Fitting a minibinder to a YkuD domain

How can a small protein grip a surface where aromatic and aliphatic side chains lie among positive charges and polar loops? It has to cover the greasy parts without stranding polar groups away from water. That is the problem posed by this site on a bacterial YkuD domain-containing protein.

Target sequence: MPSIIKKLVFFLSVFCITGWWGPFAFLDMLFGNNVDTPPGTQAWLNQEVSSITSQASNLDVNVLKLGLKAYLKARQEGLDAKQLLTIIDYSKPSTERRLFVVDLKKAKVLYNTWVSHGKNSGEIETRSFSNSPGSLKTSLGVFLTGEPYEGGNGYSLHLTGLEPGFNDKAYSRSIVMHGAWYVGPGQRGRSWGCPAVSTSLAKPIIDTIKDRTLIFAYGRDPNYLRKSTFLTG

Starting minibinder, 82 residues: MSVEEQYEELTPEEKEEADELVEIFREKNGADWDHEDMFDLLNDGGDPDEILTQVAANWTPEEKRRLKKLIEQYRRRKRRRQ

Predicted starting complex, target first:
């Protein structure tokens, strides 16, 4: 869809001031945050990027574009159930809100919050990554969410890594999303590889992203960025 | 409660086992592992077998049994004080 951003700005200006014969229906379409273009078209990409970056200025546009590319490949493979994408930008320190839950059907950011990384990946900065059992490090790449369960750390979400060599041992390592006390603006990475969110947000985030949605864990790892079939394919 | 206070609440046998397990962690999982990390683990609410999968996958079966035993002993004693 060429120039949807220009059309949105133009139509908002005109319809807010012009008429009784249809402005609310048009405004509901625009402000209802429904994306009616097919996923994967240039128009869809332009609309998703424009809308999401306007809602989350702290999401690097290049990371978002990589996440959308990974999502489209996963959707093409039939993996996506809900048109949701979770992005974790591990190139940012743990003290920043670097987890983003995005509703791609509505082009809306549902959550932007803190997430902890594995203690051996670094203190504040997430500097190194591993797929190895016992490494206590975060893994990069695309994950598929599974079913939630009640674990010893409370309500938790199973994750399956989709990228051989980068995160495909996540399930056997018991890498799950869960709530933790050590998540927030003053906190370093303290997990053993799990992406941990605050205890207050664990249930609402897990309930939103459970049951076959994608998580894209990004980091500045040249080997991953070069070899990922989700990013290069 | 400080790491020093938590350590002093351990029995002498638990202190010795905690010290030896910290050295195994340093050998197998990272040289900067210390008693603060051990108490983070001991105070973790997770299922002991899941904790072993997360942190001790590269340990021998005997080493895993020792860690699990310490976790369980610590949790029993902590419950009795509450």

All structures and binding outcomes here come from a model, and none was measured. Each round alters the parent, the best design so far, and its substitutions are kept only if the variant ranks better. Residues numbered up to 82 below are the binder's, and those above 100 are the target's.

G46 grazes the target's G152 and N153, while E50 hydrogen-bonds to Y149 and rests against S174. What do G46H and E50K do? They are predicted to weaken binding greatly, leaving no reliable placement for the binder. Either added bulk in the loop or the charge reversal could be responsible.

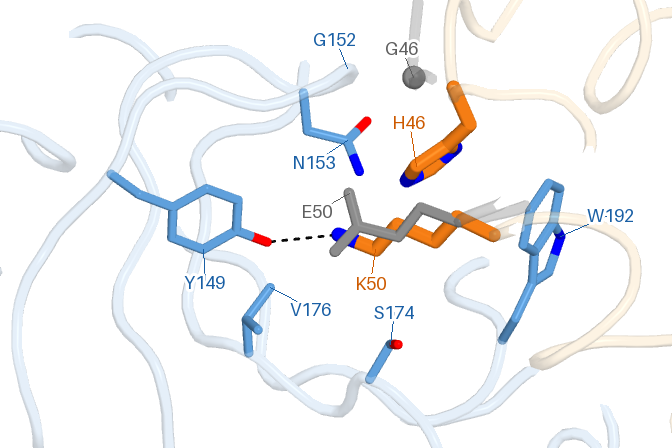
G46H and E50K near Y149, G152, N153 and S174, with old side chains gray, new ones orange and target residues blue. Dashes in these pictures mark polar contacts in a single prediction; the description keeps to bonds found in a majority of the models.

In helix 3, E36 forms a salt bridge with the target's R188, and L41 leans on W192. How do E36A and L41I fare? The variant ranks far worse and cannot be docked with confidence. Alanine cannot form the bridge, and isoleucine's branching may fit the tryptophan poorly.

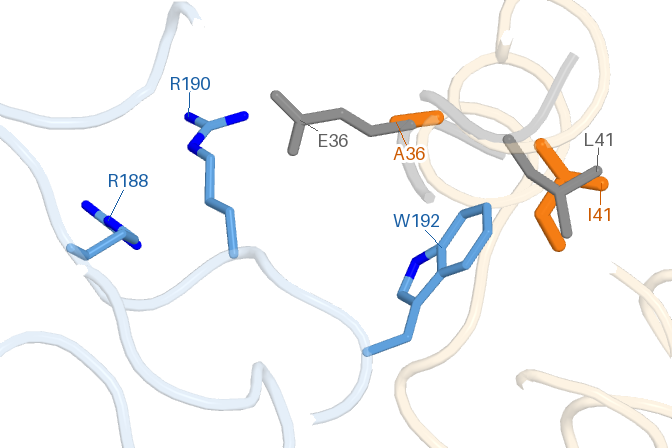
L41I and E36A with target R188, R190 and W192.

Loop residue D44 lies against the target's W192, and G46 sits by G152 and N153. What follows from D44F and G46S? Computed binding goes down. F44 contacts N153 and W192, and S46 hydrogen-bonds to N153, but E50 leaves S174. The local gains may come at the expense of neighboring fit.

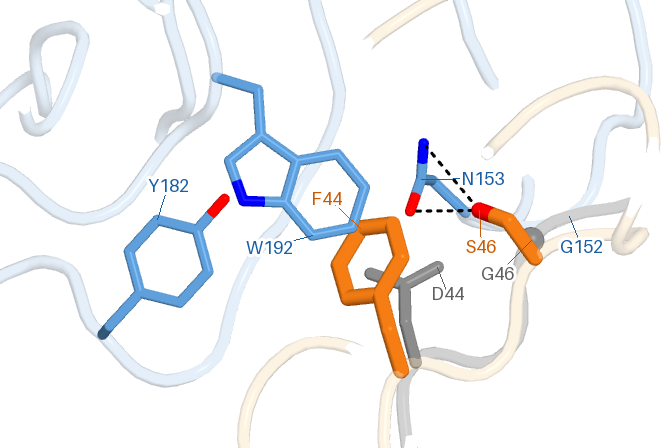
D44F and G46S beside target G152, N153 and W192.

D40 pairs with the target's R190, L41 touches W192, and E50 meets Y149 and S174. What about D40E, L41V and E50Q? The variant comes out behind in the prediction. Each new residue keeps its predecessor's partners, yet E36 loses its bridge to R188, suggesting a small shift of helix 3.

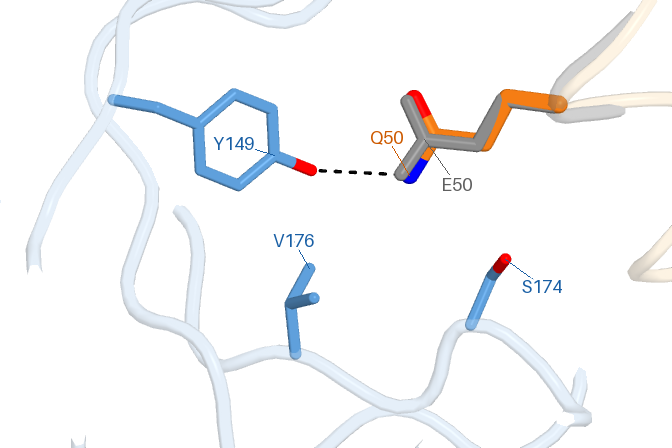
E50Q with target Y149, S174 and V176.

V55 nestles against the target's L136 and W192, and D40 bridges to R190. Where do D40E and V55Y lead? The modelled interaction gets much weaker, and no dependable complex emerges. D40E appeared in the milder setback just before, so suspicion falls on tyrosine crowding the space that valine fills.

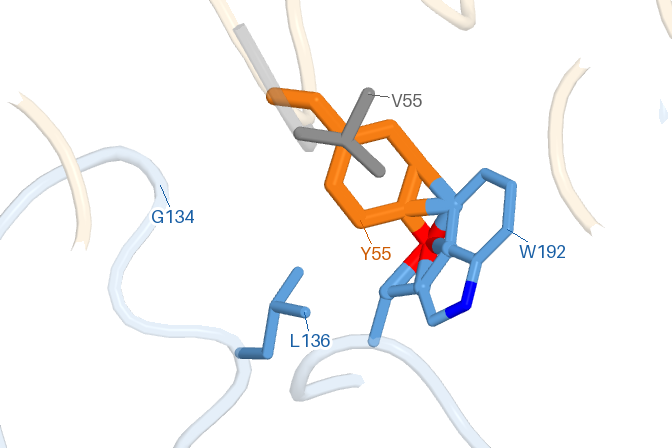
V55Y with target G134, L136 and W192.

W33 lies across the target's K119 and L136, and A57 touches P133. What is the effect of W33F and A57G? The pair is predicted to strengthen binding, and this variant becomes the parent. F33 keeps L136, G57 only brushes P133 and G134, and E50 settles against Y149. Smaller residues may ease seating, though neither substitution can be credited alone.

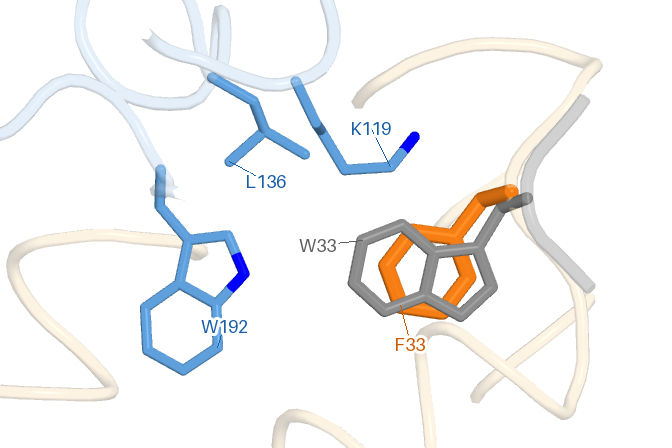
W33F with target K119, L136 and W192.

Q54 hydrogen-bonds to the backbone of the target's S174 and contacts both S174 and W192, while L41 also meets W192. How do L41V and Q54M compare? Computed binding is about unchanged, so the parent stays. V41 and M54 preserve the packing, and methionine's nonpolar surface may offset the lost hydrogen bond.

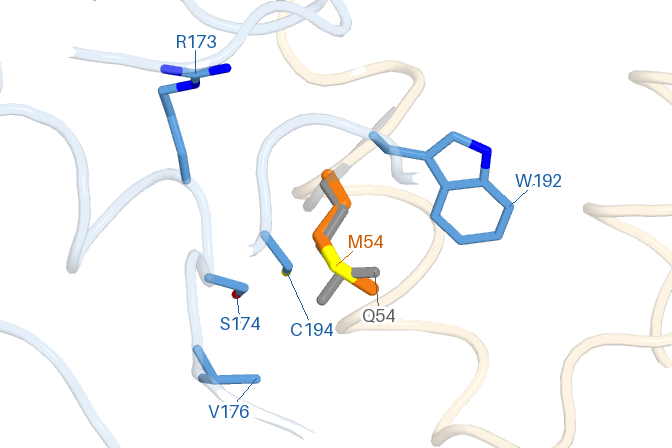
Q54M with target S174, W192 and C194.

T53 rests on the target's R173 and S174, next to Q54 on S174 and W192. What if Q54M comes with T53I? This combination ranks far worse. M54 packs as in the previous round, but I53 keeps only R173, and E50 loses Y149. Since methionine was just tolerated, isoleucine at this polar edge is the likelier cause.

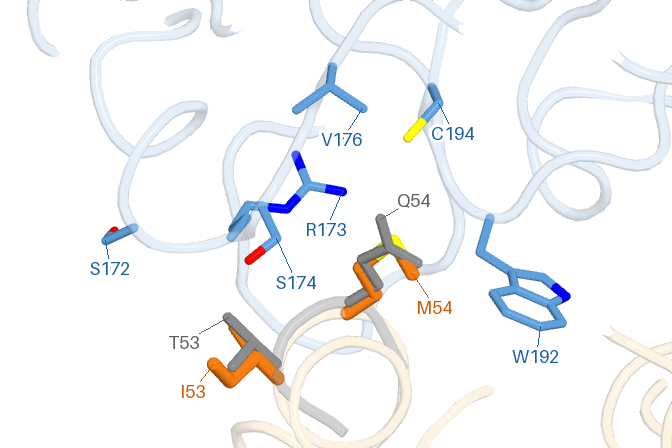
Q54M and T53I with target R173, S174 and W192.

With T53 against the target's R173 and S174, and V55 against L136 and W192, what do T53N and V55S bring? Computed binding drops sharply, and the binder's position becomes uncertain. Serine probably gives up valine's hydrophobic contact, although asparagine may contribute too.

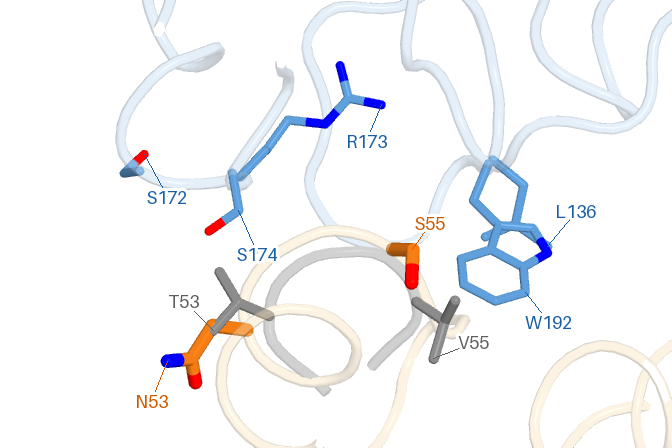
V55S and T53N overlaid on the parent's pose, with target L136, R173, S174 and W192.

N29 hydrogen-bonds through its backbone to the target's N120 and also bonds to the backbone of G134. D32 has no stable partner in this parent. How do N29Q and D32S turn out? They are predicted to weaken binding. Q29 keeps those bonds and adds packing with G134 and L136, S32 skims K119 and N120, and E50 loses its packing against Y149. These contacts do not clearly explain the decline.

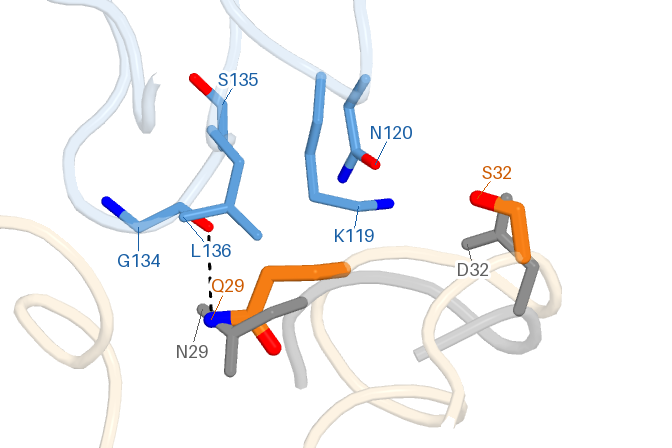
N29Q and D32S with target K119, N120, G134 and L136.

G46 only skirts the target's G152 and N153, as G57 does P133 and G134, while Q54 engages S174 and W192. What comes of G46R, Q54M and G57A? The modelled interaction gets stronger, and all three pass into the new parent. R46 reaches W192, M54 covers S174 and W192, and the restored A57 meets P133. D32 regains a salt bridge with K119, though E50 releases Y149 and T53 releases R173. Fuller burial of the tryptophan plausibly outweighs those losses.

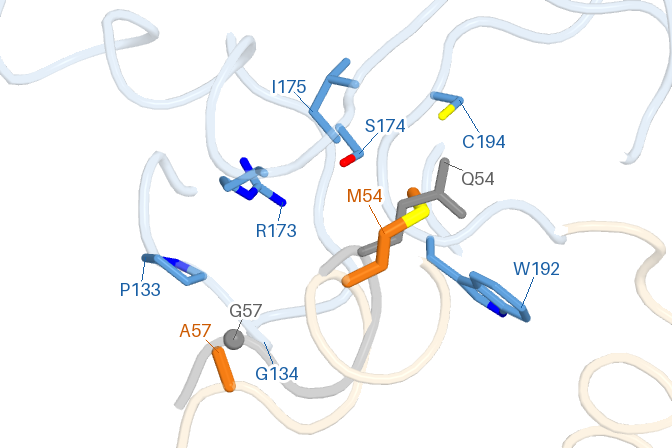
Q54M and G57A with target P133, S174 and W192.

D44 now hydrogen-bonds to the target's N153 and touches W192, while T53 is only loosely near S172 and S174. What happens with D44H and T53I? The variant ranks worse. H44 keeps W192, but both it and G45 lack the bonds to N153, and I53 makes only glancing contact. R46 trades W192 for a bond to the S174 backbone. Aspartate may help organize this loop.

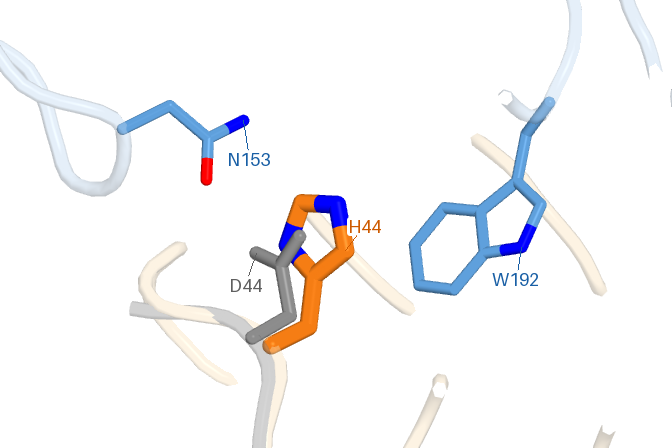
D44H with target N153 and W192.

R46 and I51 both press against the target's W192. How does the site respond to R46K and I51M? Computed binding falls. M51 stays on W192, but K46 leaves it for faint contacts nearby. D44 swaps packing with W192 for a hydrogen bond, D40 reaches W192, and M54 reaches C194. These gains apparently fail to replace the original cover on the ring.

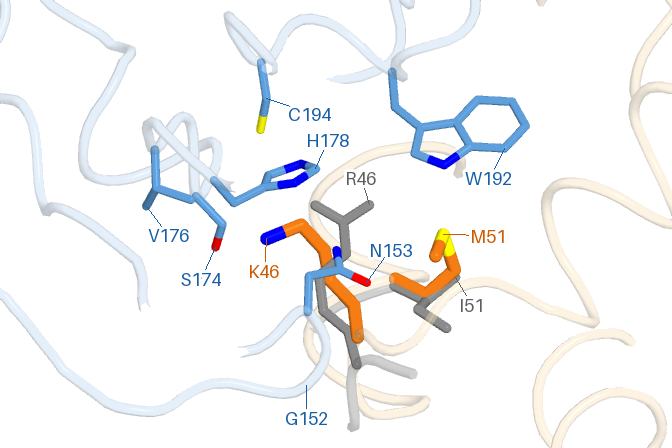
R46K and I51M with target N153, H178, W192 and C194.

E36 now bridges to the target's R188 and R190, and V55 still meets L136 and W192. What do E36D and V55L produce? The variant comes out far behind in the prediction. D36 has no lasting contact, and although L55 keeps valine's partners, A57 leaves P133. Aspartate has the same charge as glutamate but seems too short to reach the arginines.

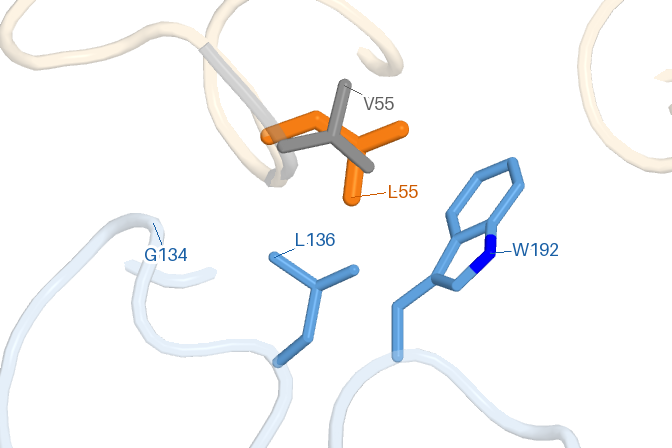
V55L with target G134, L136 and W192.

V55 contacts the target's L136 and W192, and A57 contacts P133. What if V55L is paired with A57P? The modelled interaction gets weaker. L55 retains its partners, P57 touches P133 and G134, and N29 gains L136, so the contacts offer no clear cause. Leucine is common to this round and the previous one and may fit less well, while the larger loss there suggests an added cost from E36D.

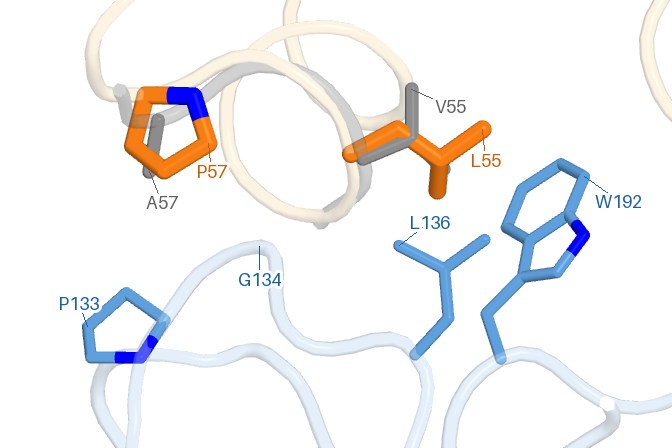
V55L and A57P with target P133, G134, L136 and W192.

A31 has no consistent contact, and T53 just grazes the target's S172 and S174. Where do A31G and T53H land? The variant comes out ahead in the prediction and becomes the parent. H53 hydrogen-bonds to the S172 backbone. G31 brushes N120, the G30 backbone bonds to N120, N29 meets L136, and F33 meets K119. Histidine's reach and glycine's flexibility may both help.

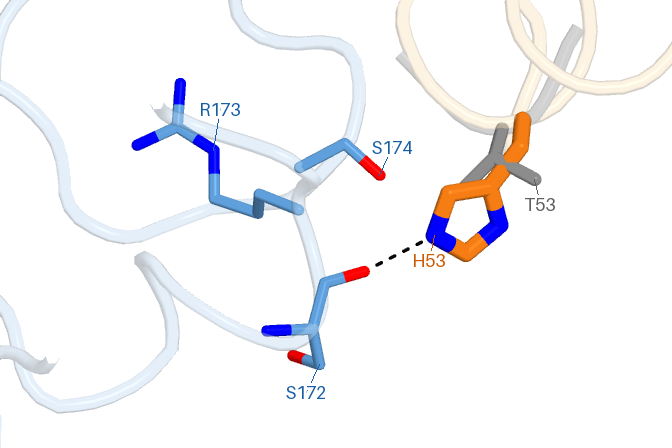
T53H with target S172, R173 and S174.

D40 pairs with the target's R190, D44 meets N153 and W192, and the G45 backbone bonds to N153. What results from D40Q, D44F and G45Y? They are predicted to weaken binding severely, and no trustworthy arrangement is found. Removing acids near a basic patch and crowding the loop with rings are both plausible causes.

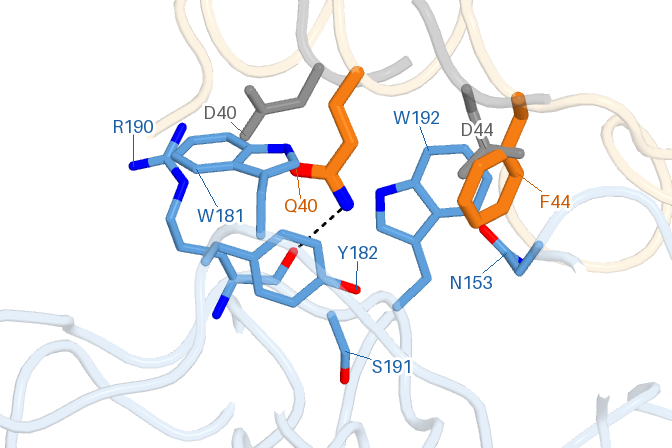
D40Q and D44F with target N153, R190 and W192.

R46 now hydrogen-bonds to the target's H178 while lying on W192, and M54 touches S174 and W192. How do R46K and M54A fare? The variant ranks far worse, with no convincing bound structure. Lysine lacks arginine's flat guanidinium group and alanine lacks methionine's length, so W192 probably loses much of its cover.

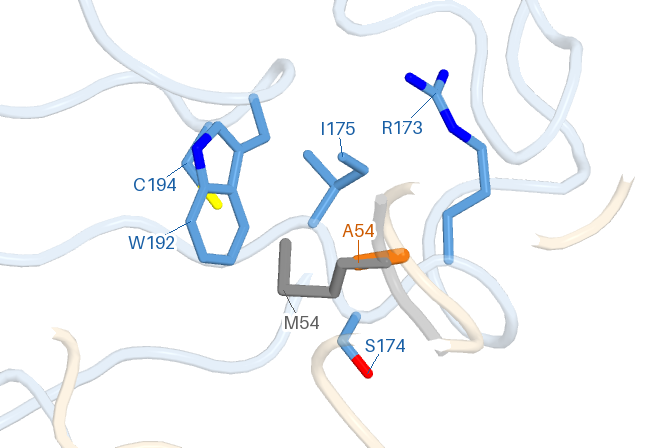
M54A with target S174, W192 and C194.

The best design overall is the parent established in the sixteenth round. It carries A31G, W33F, G46R, T53H and Q54M, ranks far better than the start, and has a confidently predicted interface.

Final sequence: MSVEEQYEELTPEEKEEADELVEIFREKNGGDFDHEDMFDLLNDGRDPDEILHMVAANWTPEEKRRLKKLIEQYRRRKRRRQ

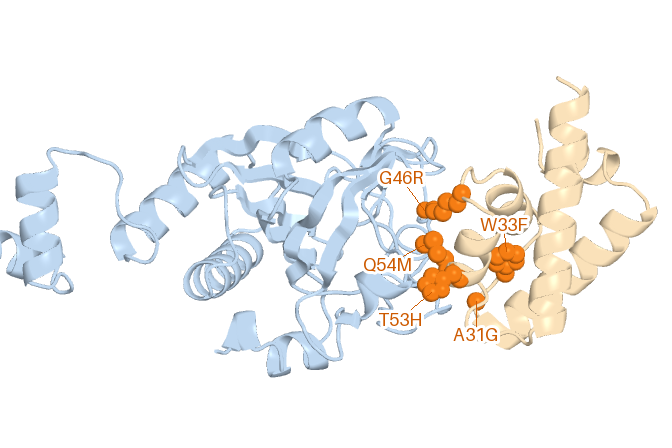
The whole final complex, with the target pale blue, the binder pale orange and side chains that differ from the start as orange spheres.

What, then, does this target want? The predictions favor enclosing its W192 with the binder's L41, I51, M54 and V55, joined by D44 and an arginine at 46 that also reaches H178. Position 55 appears to need a compact hydrophobic side chain, since every variant with tyrosine, serine or leucine there ranks worse, though always alongside another substitution.

Around that center, the predictions favor acids at 36, 37 and 40 facing the target's K119, R188 and R190, with glutamate's length at 36. They also favor hydrogen bonds at the rim, from D44 and G45 to N153, from H53 to S172, and from N29 and G30 to N120, with F33 against K119 and a small residue at 57 by P133. They disfavor rings at 44 and 45, lysine at 46, isoleucine at 53 and shortened side chains at 36 or 54, each judged from combined substitutions.